An acidic protein surface poses an awkward chemical problem: its carboxylates are comfortable in water, and a binder must compensate for any water it displaces. The site on UPF0260 protein CMQ38_10240 presented many such groups, along with a strand's exposed backbone and a few hydrophobic side chains. The binder was a nanobody, numbered here sequentially along its chain. Every structure below was computed, and every binding outcome is a prediction from a modeled interface, not a measurement.

Target sequence: MANEMNKTEAFWKTTALESMSREQWESLCDGCGKCCLHKLEDEDSGEIAYTRVICRYFEESSCRCQVYSERKKRVPDCVVLRPDNLQSLPWMPETCAYRLLYEGKDLPAWHPLLTGDHQAIHEAGNTVTGKVISEEFVHEDGFEEHVVKWVN

Starting nanobody: QVQLVESGGGLVQAGDSLRLSCAASGRTLSGYITAWFRQAPGKEREFVAAISGRRGYTYYADSVRGRFTISKDNAKNTVNLRMNSLKSEDTAIYYCAARETRLITGFGNPEYYGYWGQGTQVTVSS

At the start, the binder's CDR3 loop paired backbone to backbone with target Lys39 and Glu41, while CDR2 lay beside target Glu41 through Gly46.

## Round 1: positions 33 and 52

Ile33→Tyr in CDR1 and Ser52→Phe in CDR2 brought a large predicted improvement. Isoleucine had made no steady contact, whereas tyrosine hydrogen-bonded to target Glu41, whose carboxylate suits a hydroxyl donor. Phe52 found no lasting partner. Elsewhere, binder Tyr112 gained packing against target Phe143, and CDR2 lost some contacts. Neither change could be credited alone, and both entered the current lead.

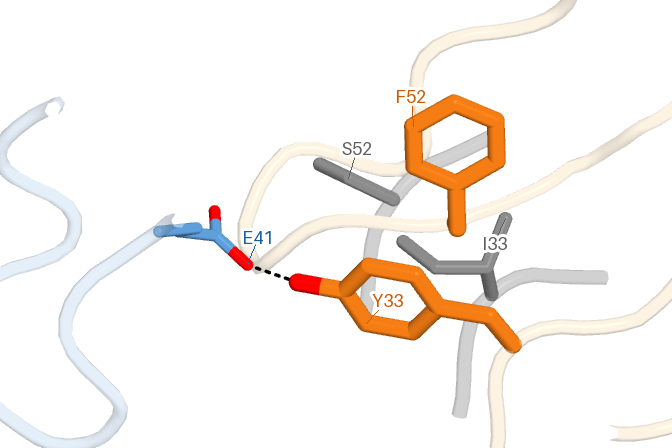
Ile33→Tyr and Ser52→Phe near target Glu41, with old side chains gray, new ones orange and target residues blue. Only one of the repeated predictions is pictured each time, with dashes for its possible hydrogen bonds; the text counts only contacts that most of the models share.

## Round 2: positions 54, 99, 105 and 108

With Arg54→Leu in CDR2 and Arg99→Leu, Thr105→Asn and Gly108→Lys in CDR3, the variant was predicted to perform far worse than the current lead. No reliable pose emerged. Arg54 had contacted target Glu41 and Asp44, and Thr105 had hydrogen-bonded to target His38 and the Lys39 backbone. The other two had only grazed the target, making 54 and 105 the more obvious suspects.

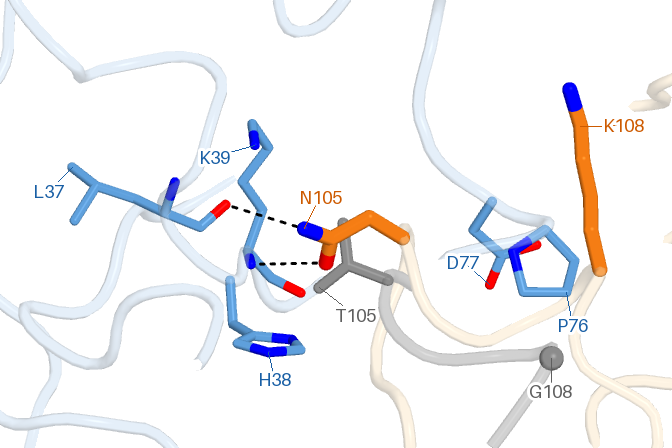
Thr105→Asn and Gly108→Lys with target His38, Lys39, Pro76 and Asp77.

## Round 3: positions 55, 57, 107 and 108

After Arg55→Glu and Tyr57→Arg in CDR2, with Phe107→Lys and Gly108→Ala in CDR3, predicted engagement intensified. Tyr57 had lacked a steady partner, but arginine formed a salt bridge with target Glu41 and hydrogen-bonded to the backbone of Asp42 and Glu43, exploiting its several donors. Lys107 replaced aromatic packing on target Asp77 with a salt bridge. Ala108 settled against target Pro76, which glycine had barely reached. Position 55 held no steady contact either way. All four changes were carried forward.

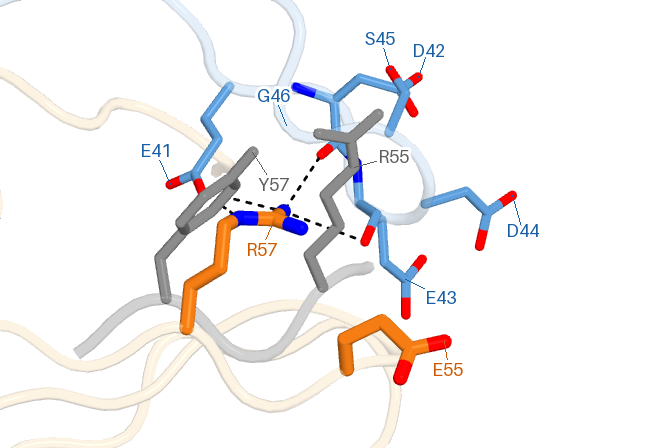
Tyr57→Arg and Arg55→Glu near target Glu41 through Gly46, with the old binder laid onto the new pose.

## Round 4: positions 33, 102, 104 and 112

Tyr33→Leu, together with Arg102→Thr, Ile104→Pro and Tyr112→Asp in CDR3, produced much looser predicted binding than the current lead. The binding arrangement became uncertain. Leucine lacked the hydroxyl that bonded to target Glu41, and threonine could not reproduce the salt bridge to Glu144. Proline had no backbone NH, a likely handicap in pairing with target Lys39, and aspartate replaced a ring that had rested on target Glu140 and Phe143.

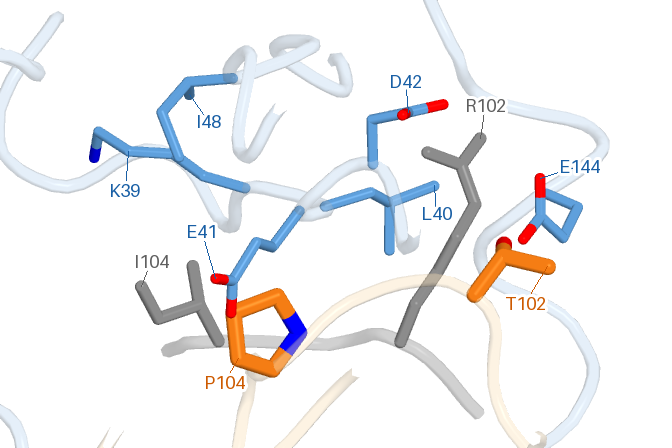
Arg102→Thr and Ile104→Pro near target Lys39, Glu41 and Glu144, laid onto the earlier pose.

## Round 5: positions 104 and 106

Introducing Ile104→Asn and Gly106→Lys gave a steep decline in predicted binding. Ile104 had packed against target Lys39, Glu41 and Ile48, while Gly106 had just brushed Asp77. A polar amide may have suited that packing poorly, or lysine may have strained the loop. Without a dependable pose, the cause stayed open.

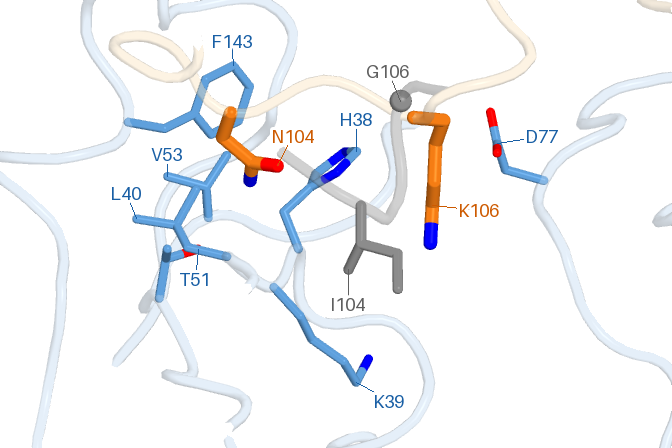
Ile104→Asn and Gly106→Lys near target Lys39 and Asp77, laid onto the earlier pose.

## Round 6: position 105

For Thr105→Val, predicted binding was far lower. No convincing pose remained. Valine is nearly threonine's shape but has a methyl in place of the hydroxyl, so this single change suggested that hydrogen bonding to target His38 and the Lys39 backbone was crucial. Asparagine in round 2 may have held its polar group in the wrong place, though other changes accompanied it.

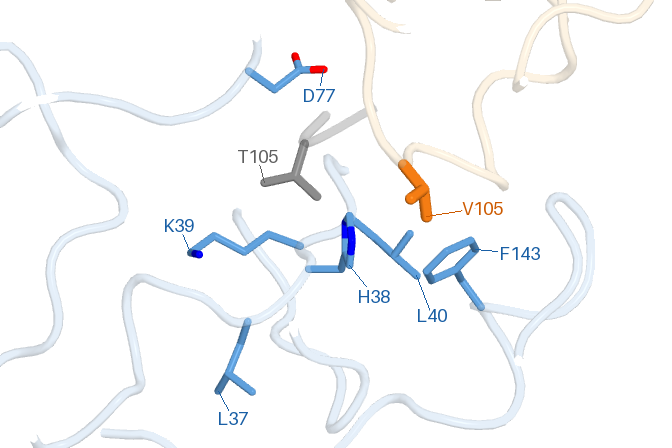
Thr105→Val beside target His38 and Lys39, laid onto the earlier pose.

## Round 7: positions 53 and 59

Gly53→Leu and Tyr59→Val, both in CDR2, amounted to a major predicted setback. The variant could not be placed with confidence. Valine could not supply Tyr59's hydrogen bond to target Glu41, and leucine may have crowded the loop where glycine had skimmed target Glu43.

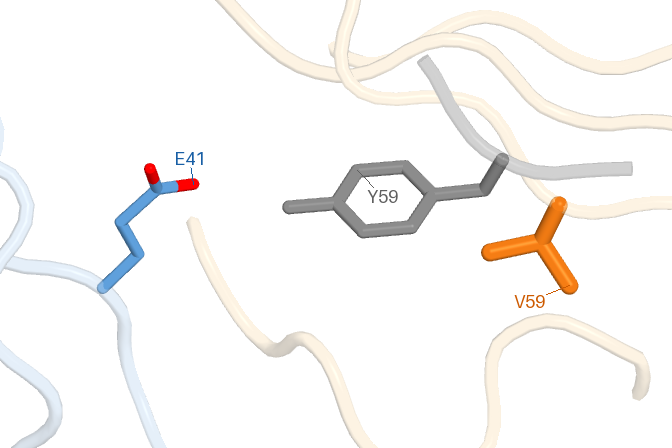
Tyr59→Val near target Glu41.

## Round 8: positions 52, 104, 107 and 112

The variant carrying Phe52→Tyr, Ile104→Leu, Lys107→Asn and Tyr112→Gly was predicted to perform far below the current lead. It adopted a different pose. Position 52 moved from target Glu41 and Glu43 to Leu40, and position 104 abandoned target Lys39 for Cys35, Leu89 and Met92. Asn107 met target Glu41 instead of Asp77, and Gly112 lost the packing on Phe143. The new contacts apparently did not repay those lost.

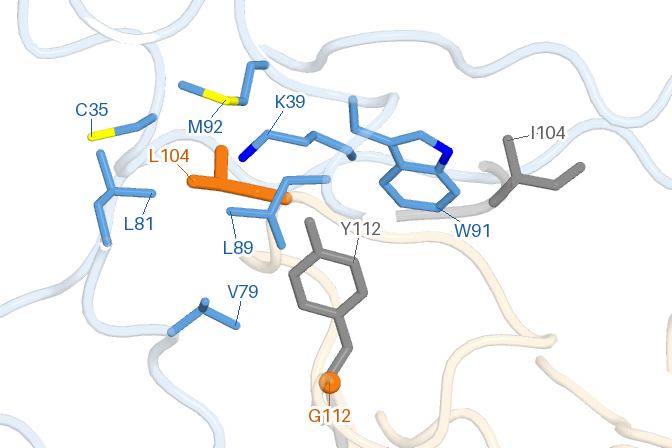
Ile104→Leu and Tyr112→Gly with target Cys35, Lys39, Leu89 and Met92, the old binder laid onto the new pose.

## Round 9: position 30

With Ser30→Ile in CDR1, engagement likely remained steady. Both side chains made only glancing contact with target Glu43, so this peripheral position probably contributed little. The current lead kept serine.

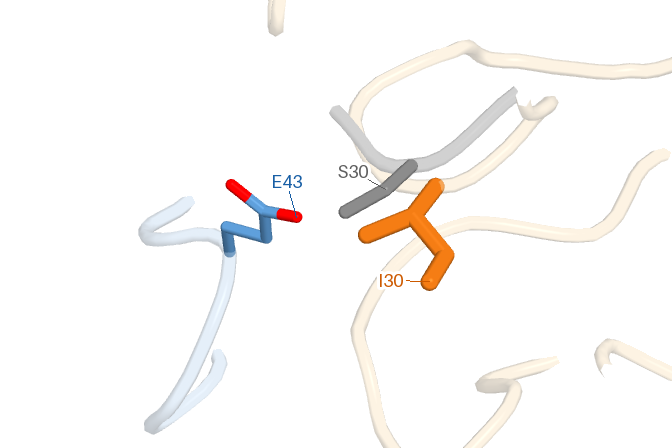
Ser30→Ile near target Glu43.

## Round 10: positions 31, 102, 105 and 113

Gly31→Glu in CDR1, with Arg102→Tyr, Thr105→Val and Tyr113→His in CDR3, produced far weaker predicted binding. No trustworthy pose was found. Gly31's backbone had bonded to target Glu43, which glutamate might repel, and Tyr102 lacked the charge to pair with target Glu144. Tyr113 had hardly touched target Glu140. Since Thr105→Val had been so costly alone, little could be learned about the others.

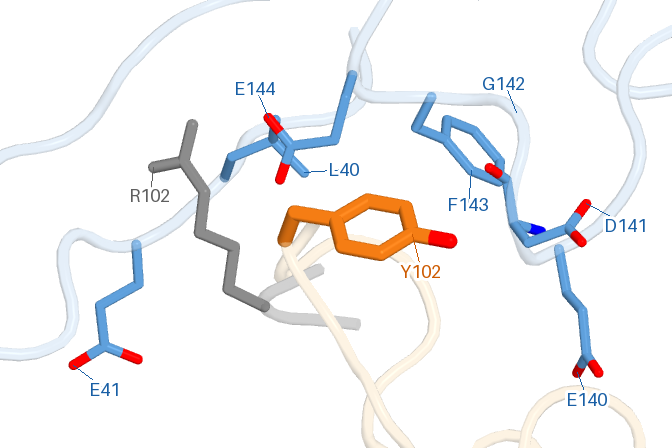
Arg102→Tyr near target Glu41 and Glu144, laid onto the earlier pose.

## Round 11: positions 33, 53, 57 and 105

Introducing Tyr33→Gln, Gly53→Asn, Arg57→Phe and Thr105→Asn led to a sharp fall in predicted binding. The pose was left unresolved. Phenylalanine could offer target Glu41 no salt bridge, and the amides at 33 and 105 may have misplaced the hydrogen bonds to target Glu41 and His38. Asn53 added bulk near target Glu43. No single cause could be separated.

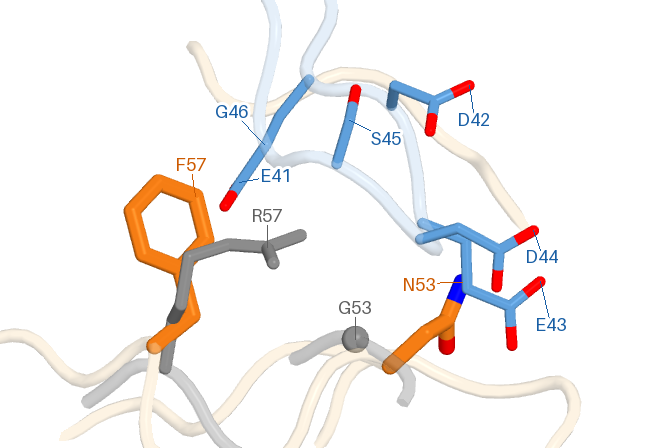
Arg57→Phe and Gly53→Asn near target Glu41 through Gly46, laid onto the earlier pose.

## Round 12: position 99

For Arg99→Ser in CDR3, predicted binding was higher. Neither residue held a steady target contact. Binder Arg102 traded packing on target Glu41 for another hydrogen bond to its backbone, but binder Gly31 lost its bond to target Glu43, and binder Glu100 approached the like-charged target Glu140. These mixed shifts did not explain the gain. Ser99 joined the current lead.

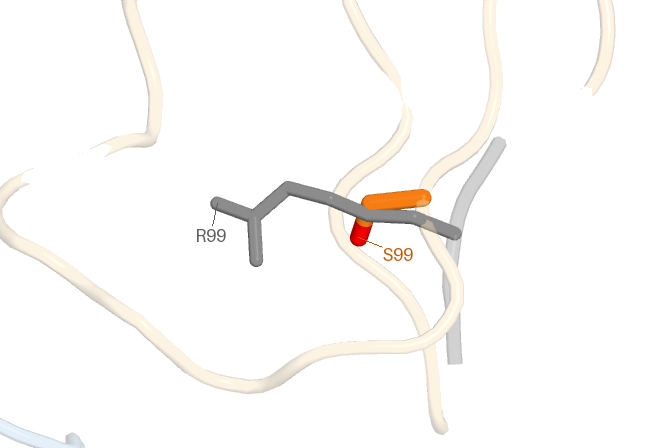
Arg99→Ser, with no target residue close enough to draw.

## Round 13: positions 57 and 107

Arg57→Tyr and Lys107→Phe were a predicted setback. Restoring these starting residues removed the salt bridges to target Glu41 and Asp77. Tyr57 made no steady contact, although Phe107 kept a backbone hydrogen bond to Asp77 and packed against it. Binder Phe52 also lost its packing. This supported the value of the two cations as a pair, without ranking them.

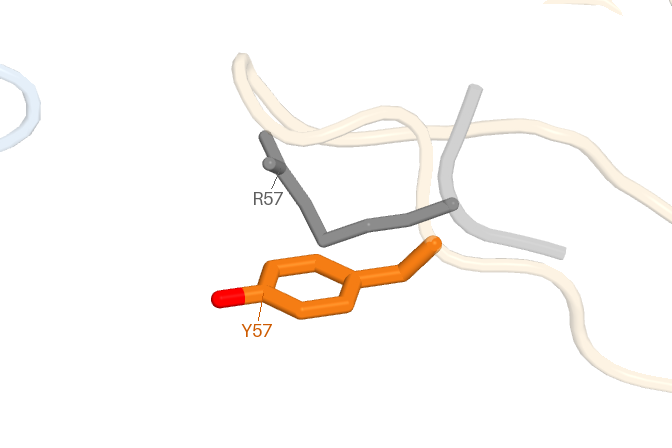
Arg57→Tyr, with the old binder laid onto the new pose and no target residue close enough to draw.

## Round 14: positions 102 and 113

The variant with Arg102→Lys and Tyr113→Phe was expected to perform much worse than the current lead. It lacked a credible pose. Arg102 had packed on target Leu40, bonded to the Glu41 backbone and paired with Glu144. Lysine kept the charge but perhaps lacked the necessary reach and geometry. Tyr113 had no steady contact, though its hydroxyl might have supported the loop.

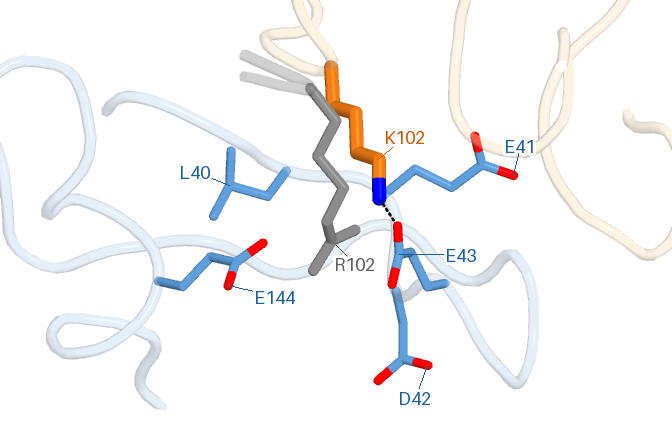
Arg102→Lys near target Leu40, Glu41 and Glu144.

## Round 15: positions 33 and 101

Under Tyr33→Asp and Thr101→Met, predicted engagement faded drastically. No pose was well supported. Aspartate replaced a donor to target Glu41 with a potentially repulsive charge, while methionine enlarged a CDR3 residue that had only grazed target Leu40 and Glu140.

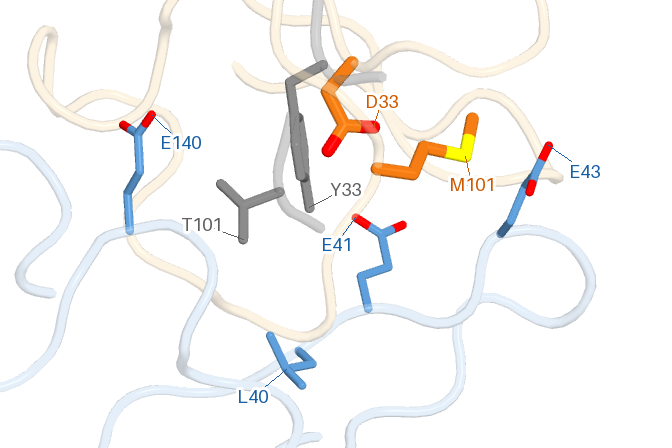
Thr101→Met and Tyr33→Asp near target Leu40, Glu41 and Glu140, laid onto the earlier pose.

## What the predictions favor

The best design came from round 12 and was predicted to bind far better than the start, with a confidently modeled interface. It carried Ile33→Tyr, Ser52→Phe, Arg55→Glu, Tyr57→Arg, Arg99→Ser, Phe107→Lys and Gly108→Ala.

Final nanobody: QVQLVESGGGLVQAGDSLRLSCAASGRTLSGYYTAWFRQAPGKEREFVAAIFGREGRTYYADSVRGRFTISKDNAKNTVNLRMNSLKSEDTAIYYCAASETRLITGKANPEYYGYWGQGTQVTVSS

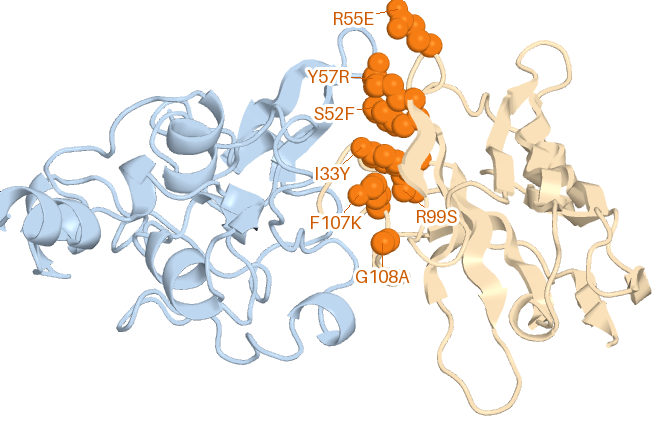
The final complex, with the target pale blue, the binder pale orange and changed side chains as orange spheres.

The predictions favored a CDR3 paired with the target's Lys39 to Glu41 strand, with arginine at binder position 102 reaching target Glu144 and hydrophobic side chains at 103, 104 and 112 covering target Leu40, Ile48 and Phe143. Threonine at 105 was the most directly supported requirement. Target Glu41 was best served by binder Tyr33, Tyr59 and Arg57, with Phe52 packed alongside. Binder Arg54 paired with target Glu43 and Asp44, Lys107 with Asp77, and Ala108 rested on Pro76.

The predictions argued against removing these hydrogen-bond donors, placing an acid beside target Glu41, or enlarging the binder's glycines at 31, 53 and 106, although most of that evidence came from combined changes. Positive charge was favored where it had a well-placed partner, and even a substitution that preserved shape could be costly.